# A nanobody against a glutathione S-transferase family protein

The target, a glutathione S-transferase family protein from Pseudomonadota: MASETAGERAGPAADITLYFARYSRSFTPLWLLEELGVPYRLQRLSLKRGDQKTPRYRRVNPMGKVPALVDRDTVVTENPAICLYLADRYGYGVLAPEIADARRGPYLRWMVFSTAVFEPAIYLAEPPDPVAAAGRGWGDRATVIDTLEAVLRDGPWLLGEQFTAVDVMLGSLMSIALFNRRIPDPPAGFPAYDARLRARPAYQRAAAITWPLAPRGAGP

The starting nanobody: EVQLVESGGGLVQPGGSLRLSCAASGSNGNFIVQAWYRQAPGKGRELVAGITWQDFIEYADSVKGRFTISRDNAKNTLYLQMNSLRPEDTAVYYCAFVDMFGESDPGDEYWGQGTLVTVSS

Structure prediction before any mutation:
């Protein structure tokens, strides 16, 4: 029954719940939902209370992490997977290149690059020697930065003129990496790209939900 | 451990100005939210102004146009310039910072001890 979905009819109406925590990587799929303009519900978890570690939540996501997406009977975890799922289902051809599009390959490449290459390169220590560096699957930090700089030089977005879900995925990581100063003296294209991302109304709406100005706890 | 110290409070006449400062010590980290709150006698604590790590700023309606929030990230210091002060601005002013230890682990909230602002003739 579920196999008759998306491609031959308008698709079933969205019945989306995002398991979400403030001040977390939940920002990424929240921002994408805002870009898509589809209805969704937020199921907020408190990381301080350990809501993500309970047996009940671990039945949704065995990793005990946020975010997690539930759309009717489908559970999707891991941010790149959530982005691919949502954009294909609710933004096909607009926020995701179609499967037959020549840009589909690069789209998938940058989606995987985001968490398998970029994130490890900026947060893990550089190996002390070339032999140790050669054993890492993501290459070396300088090469990762140069590769990303080159693609953004041709901007304004990762795939050129079309903003897609891969800009949401990598853009979320870029914003945090620049804020945390994980890229010292970044190429000028990085803050410029970040500024374009932050100017998007959907980014701003998602940011207001993820980082509200009221702190979560009681003060003195 | 992160400690926040407010300064700049005091007694001022209506129409006057004060500049509050909140300096953080004990952290090399970046703060994802920095905000000023106030609590007048007999009232609950209310947000006055806040700024996020993306530089999004919000003001309470009652202070908009009179107060300006700013920060110096190199000094880990948050400022509140308060102009055209009114007796109803009398309160203890607190700063609050939320630390970040990574994208999925937003760290602790830190609060200062407060600085008293009294606006009266």
């Amino acid at each position: 029954m579920a196999s008759e979905t998306a491609g031959e009819r308008a698709g079933p109406a969205a019945d989306i719940t995002l398991y979400f925590a403030r001040y977390s990587r939940s920002f990424t799929p929240l921002w994408l939902l805002e870009e898509l303009g589809v209805p969704y519900r937020l199921q907020r978890l408190s990381l301080k209370r350990g809501d993500q570690k309970t047996p009940r939540y671990r039945r949704v996501n065995p990793m005990g992490k946020v975010p997690a997406l539930v759309d009717r009977d489908t559970v999707v975890t891991e941010n790149p997977a959530i982005c691919l799922y949502l954009a294909d289902r609710y933004g096909y051809g607009v926020l995701a290149p179609e499967i037959a599009d020549a840009r589909r390959g690069p789209y998938l490449r940058w989606m995987v690059f985001s968490t398998a290459v970029f994130e490890p390169a900026i947060y893990l220590a550089e190996p002390p020697d070339p032999v140790a560096a050669a054993g890492r699957g993501w290459g070396d930090r300088a090469t990762v930065i140069d590769t990303l700089e080159a693609v953004l030089r041709d901007g304004p977005w990762l795939l050129g003129e079309q903003f897609t879900a891969v800009d949401v995925m990598l853009g979320s990581l870029m914003s945090i990496a620049l804020f945390n100063r994980r890229i010292p003296d970044p190429p000028a294209g990085f803050p410029a790209y970040d500024a374009r991302l932050r100017a998007r109304p959907a980014y701003q709406r998602a940011a207001a939900i993820t980082w509200p100005l009221a702190p979560r706890g009681a003060g003195p | 451990e992160v400690q926040l110290v407010e300064s700049g409070g005091g007694l001022v006449q209506p129409g006057g100005s004060l500049r509050l400062s909140c300096a953080a010590s004990g952290s090399n980290g970046n703060f994802i939210v920095q905000a000023w709150y106030r609590q007048a006698p007999g009232k609950g604590r209310e947000l006055v102004a806040g700024i996020t790590w993306q530089d999004f700023i919000e003001y309470a309606d009652s202070v908009k146009g009179r107060f300006t929030i700013s920060r110096d990230n190199a000094k880990n210091t948050l400022y509140l310039q308060m102009n055209s002060l009114r007796p109803e601005d009398t309160a203890v002013y607190y700063c609050a910072f939320v630390d970040m230890f990574g994208e999925s682990d937003p760290g602790d909230e830190y609060w200062g001890q407060g600085t008293l602002v009294t606006v009266s003739s």

The site combines helical residues of the target, including I176, F179 and Y203, with the loop residue Y23 and a stretch running from W211 to P220. The nanobody meets it with its three complementarity-determining regions (CDRs) and part of its framework. Numbering is sequential along each chain, with no antibody scheme applied.

All structures and outcomes here are computed predictions, untested by experiment. Each step makes replacements in the incumbent, the best nanobody so far, and is judged against it.

## Step 1: E58V

Binder E58, in CDR2, rests against target L213. With valine there, the modelled interface deteriorates, and the starting design stays. The variant has no reliable placement on the target. Valine might seem a natural partner for leucine, but its short, branched side chain may lack the necessary reach.

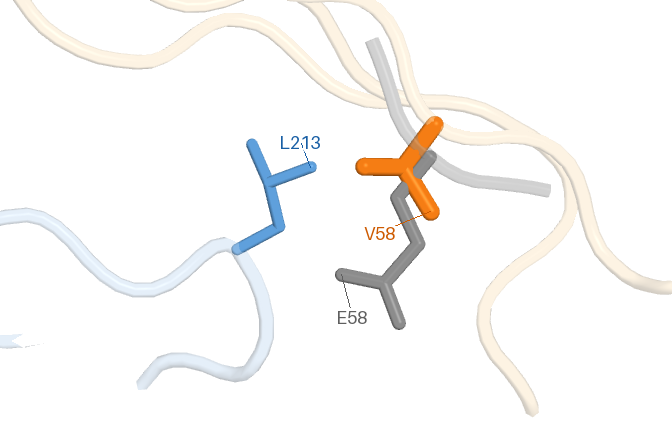
E58V beside target L213, with the old side chain gray, the new one orange and target residues blue. Here and below, any dashes link polar atoms that lie close in one sampled model; the description keeps to bonds found in a majority of the models.

## Step 2: N30S + I32L + V33I + I51W

In CDR1, N30 touches target F179, I32 lies against Y23, F179 and W211, and V33 meets L213. CDR2's I51 only grazes L213.

The variant underperforms in silico and is dropped. Its binding geometry is uncertain. Added bulk at 33 or 51 could disturb the loops, but the effects cannot be separated.

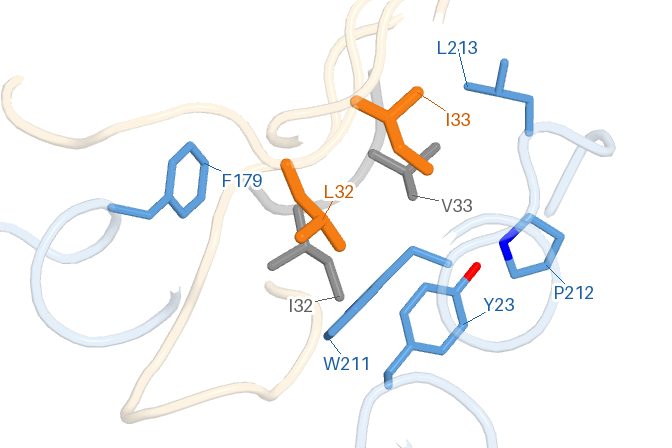
I32L and V33I with target Y23, F179, W211, P212 and L213.

## Step 3: I32L

This replacement acts alone on the CDR1 isoleucine that contacts target Y23, F179 and W211. Predicted affinity is higher, and the variant becomes the incumbent.

L32 keeps Y23 and W211 but gives up F179, while binder V33 gains target W211 and binder M100 gains I176. Moving the side chain's branch outward probably lets its neighbors settle against this hydrophobic surface.

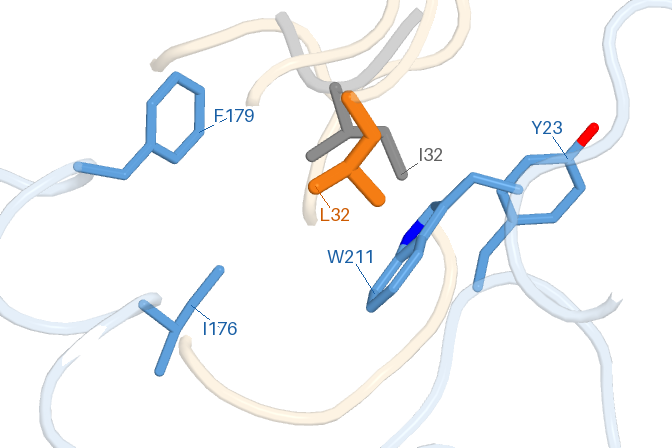
I32L among target Y23, I176, F179 and W211.

## Step 4: F31W + T52D

Both old residues are marginal: CDR1's F31 brushes target F179, and CDR2's T52 brushes W211 and L213. The pair is predicted to destabilize the complex severely and is discarded.

No dependable arrangement emerges. A carboxylate beside nonpolar residues may be costly to strip of water, and the larger ring at 31 may also interfere.

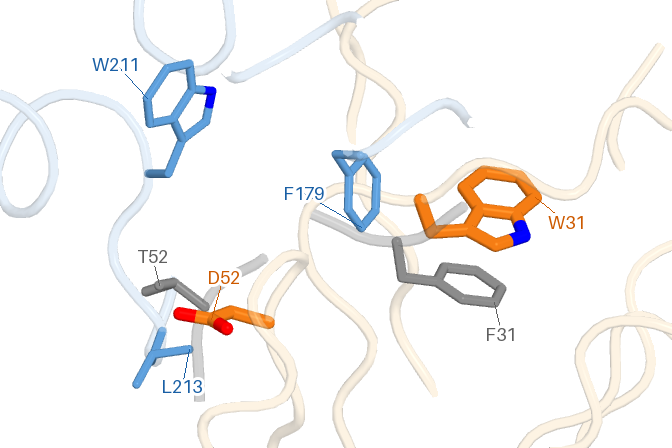
T52D and F31W near target F179, W211 and L213.

## Step 5: F31K + V98L + P106L + D108Y

Binder F31 lightly touches target F179. In CDR3, V98 contacts target Y23, P106 contacts target L47, and D108 forms a salt bridge with K48.

Predicted affinity is far lower, so the incumbent stands. The variant cannot be positioned with confidence. Tyrosine cannot preserve the charge pair, a plausible cost, though any of the replacements could contribute.

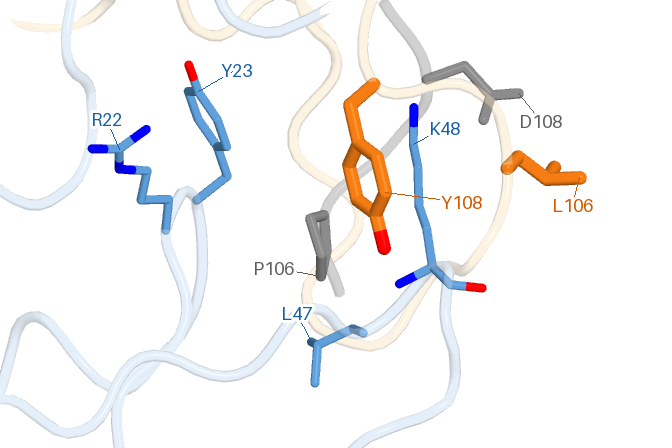
P106L and D108Y, laid onto the earlier design's pose, with target R22, Y23, L47 and K48.

## Step 6: N30S + P106Y + G107A + E109D

Binder N30 lies against target F179 and hydrogen-bonds to its backbone. In CDR3, P106 meets target L47, G107 skims K48, and E109 hydrogen-bonds to the G217 backbone.

The modelled interface improves, and all four replacements carry forward. Y106 spans target L47 and K48, while A107 touches Y23 and makes a backbone hydrogen bond to R216. D109 retains the G217 bond and contacts P215; S30 only brushes F179 and N180. Fuller CDR3 packing is a likely explanation, although no single replacement can claim the gain.

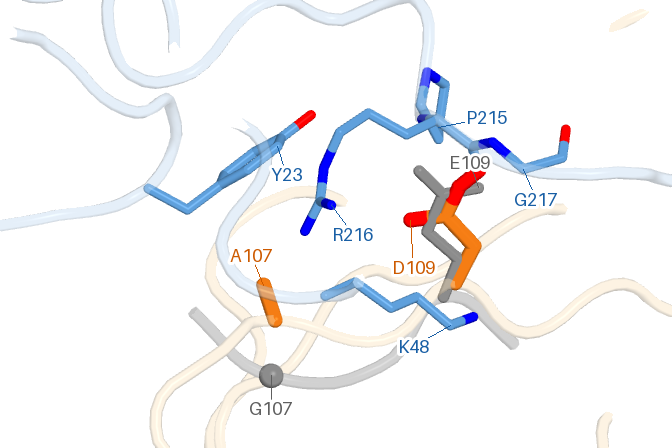
E109D and G107A with target Y23, K48, P215, R216 and G217.

## Step 7: F56Y + M100F

CDR2's F56 sits against target Y203, Q204 and A207, whereas CDR3's M100 now has no stable contact. This combination underperforms in silico and is set aside.

Y56 keeps Q204 and hydrogen-bonds to the R198 backbone, but leaves Y203 and A207. F100 reaches target I176 and N180, and binder Q54 gains a hydrogen bond to Y203. These additions may not repay the lost ring packing.

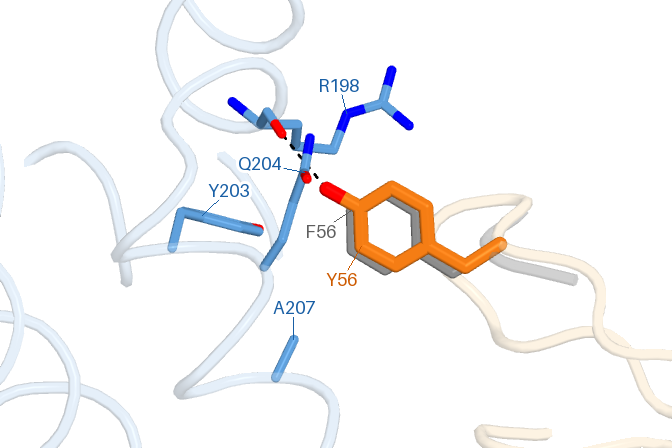
F56Y beside target R198, Y203, Q204 and A207.

## Step 8: E58K

The charge reverses at the CDR2 position touching target L213. Predicted affinity is essentially unchanged, and the incumbent remains.

K58 makes the same contact. Glutamate and lysine both offer a flexible hydrocarbon stem that valine lacks, suggesting that shape matters more here than the sign of the charge.

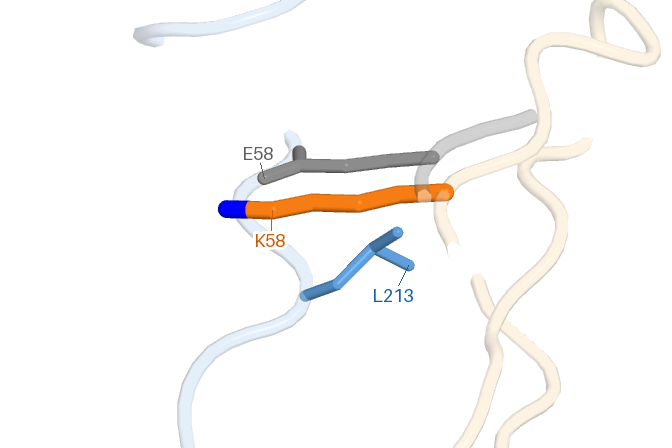
E58K next to target L213.

## Step 9: M100K

Binder M100 has no persistent partner on the target. The lysine variant performs about equally in silico and is not adopted.

K100 finds no lasting partner either, which may explain the tolerance. Elsewhere, framework R45 loses its hydrogen bond to the backbone of target P220, at no evident cost.

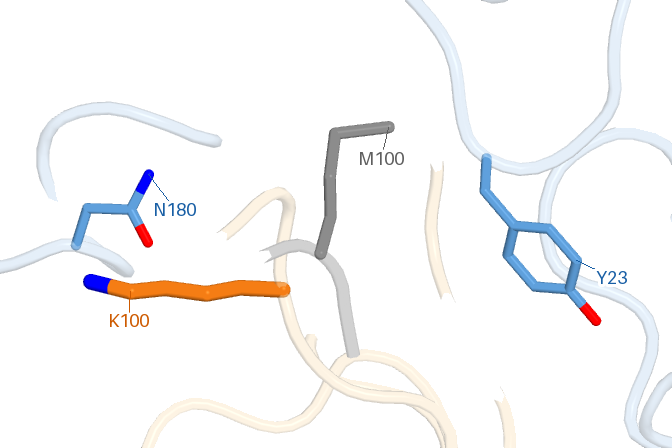
M100K with target Y23 and N180.

## Step 10: S30L + G50W + W53Q + D55I

CDR2's W53 nestles against target S175, I176, F179 and W211. The other binder residues make only glancing contacts: S30 with F179 and N180, G50 with L213, and D55 with R198.

The modelled interface deteriorates sharply, and the variant is rejected. No trustworthy pose remains. Losing the broad indole ring is a likely cause, but tryptophan in place of a glycine could also crowd the interface.

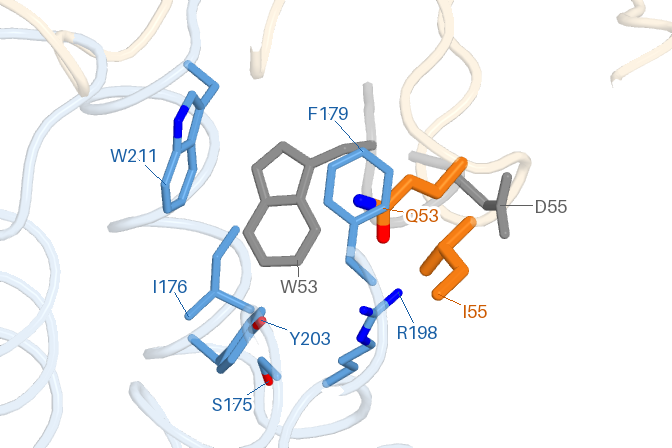
W53Q and D55I, laid onto the earlier design's pose, with target S175, I176, F179, R198, Y203 and W211.

## Step 11: F56Y

Here the only change is a hydroxyl on the binder ring that contacts target Y203, Q204 and A207. Predicted affinity is lower, and F56 is retained.

Y56 holds no steady contact, and binder R45 loses its bond to the P220 backbone. As in step 7, the ring leaves Y203 and A207, suggesting that this patch accommodates the hydroxyl poorly.

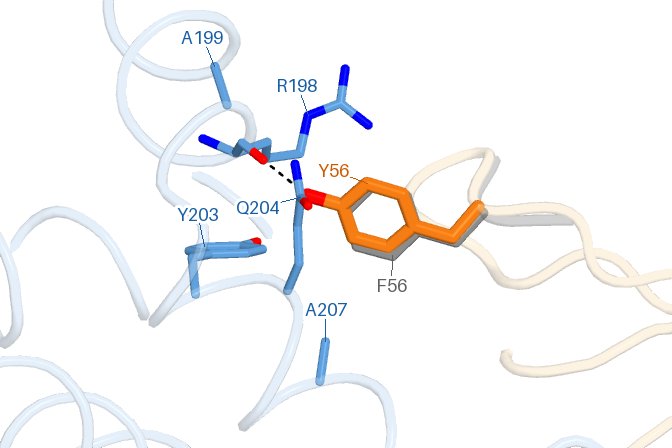
F56Y with target R198, A199, Y203, Q204 and A207.

## Step 12: W53Y + F56Y + D105E + D108N

Binder W53 covers target S175, I176, F179 and W211, and F56 covers Y203, Q204 and A207. In CDR3, D105 grazes target L47 and D108 pairs with K48.

The variant underperforms by a wide margin in silico and goes no further. Y53 keeps the tryptophan's partners, but Y56 and N108 disengage. E105 gains a salt bridge with target K53, binder S30 bonds to the F179 backbone, and binder F101 meets Y23 and S24. The deficit plausibly combines the cost of Y56 with the lost K48 bridge, though the smaller ring at 53 may contribute.

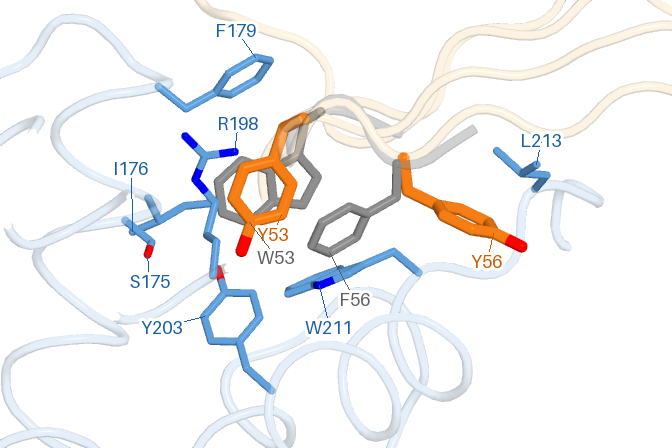
W53Y and F56Y with target S175, I176, F179, R198, Y203, W211 and L213.

## Step 13: E58K + D99I

Binder E58 contacts target L213, while D99 in CDR3 has no consistent contact. Together the replacements are predicted to stabilize the complex, giving a new incumbent.

K58 stays on L213, I99 makes no regular contact, and binder D108 adds packing against target K48. Because E58K alone was neutral, the gain probably comes from D99I or the combination. Direct contacts do not explain it; an effect on CDR3's shape is possible.

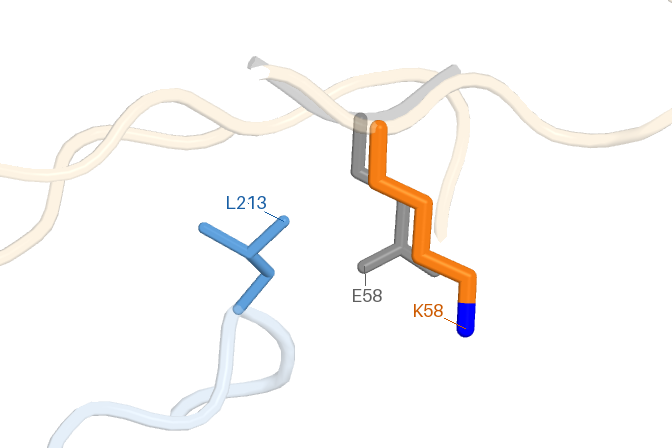
E58K against target L213.

## Step 14: S30I + D109R

In this incumbent, binder S30 touches target F179 and hydrogen-bonds to N180, and D109 has no enduring contact. The modelled interface is about as good after the replacements, which are not kept.

I30 lies against F179 and N180, and R109 hydrogen-bonds to target Y23. Binder L47 gains A214 and binder D105 pairs with K53, but L32 loses Y23. The gains and losses may cancel.

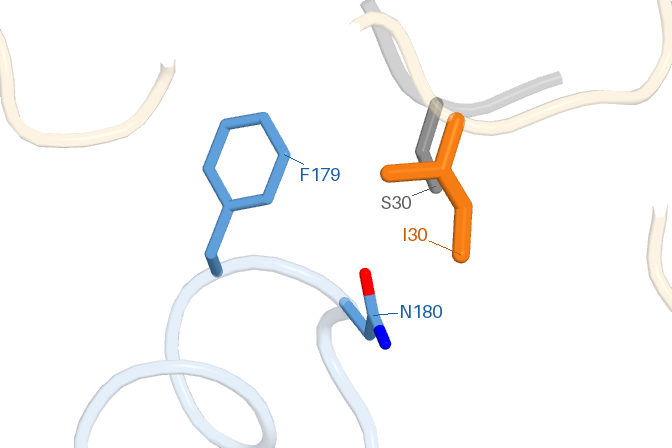
S30I beside target F179 and N180.

## Step 15: F31P + K58E + V98T + D109R

Binder F31 skims target F179, K58 touches L213, V98 touches Y23, and D109 lacks a steady partner. Predicted affinity holds roughly level, leaving the incumbent in place.

P31 rests on F179, E58 and T98 preserve their contacts, and R109 merely brushes P215. Binder L47 gains A214, while framework W111 loses G219 and P220. Threonine's resemblance to valine in shape may help explain its tolerance.

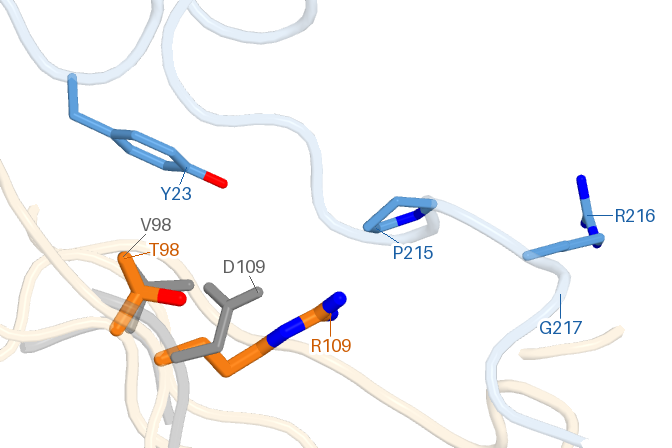
D109R and V98T with target Y23, P215, R216 and G217.

## What this target asks of a binder

The best design, from step 13, carries N30S + I32L + E58K + D99I + P106Y + G107A + E109D. It has a confidently modelled interface and far outperforms the start in silico.

Its sequence: EVQLVESGGGLVQPGGSLRLSCAASGSNGSFLVQAWYRQAPGKGRELVAGITWQDFIKYADSVKGRFTISRDNAKNTLYLQMNSLRPEDTAVYYCAFVIMFGESDYADDYWGQGTLVTVSS

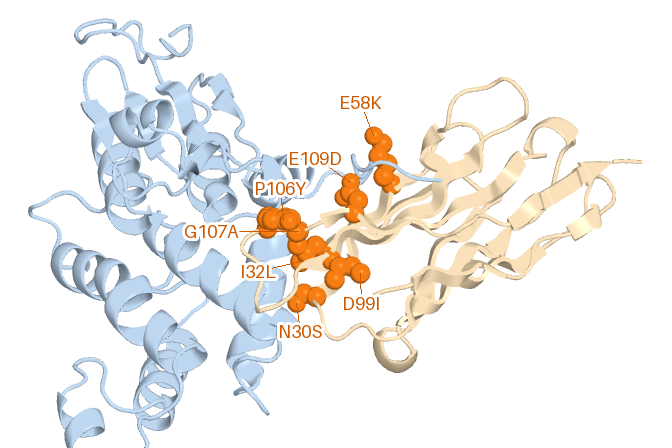
The final complex, with the target pale blue, the binder pale orange and side chains that differ from the start as orange spheres.

The predictions favor a largely hydrophobic core: binder W53 against target I176, F179 and W211, F56 against Y203 and A207, and leucine over isoleucine at 32, against Y23 and W211. Around target L213, they support keeping binder V33 and T52, with a long side chain of either charge at 58. Framework Y37, R45 and W111 hold the target's A214–P220 stretch.

In CDR3, the favored arrangement has Y106 on target L47 and K48, A107 on Y23, an acidic D108 facing K48, and isoleucine at 99, although none was tested alone. Binder positions 30, 100 and 109 appear more permissive.

The clearest replacements to avoid are valine at 58 and tyrosine at 56. Replacing W53 or D108, adding charge at 52, or placing tryptophan at 50 or 51 also looks risky in the predictions, with the caveat that each was tried only alongside other changes.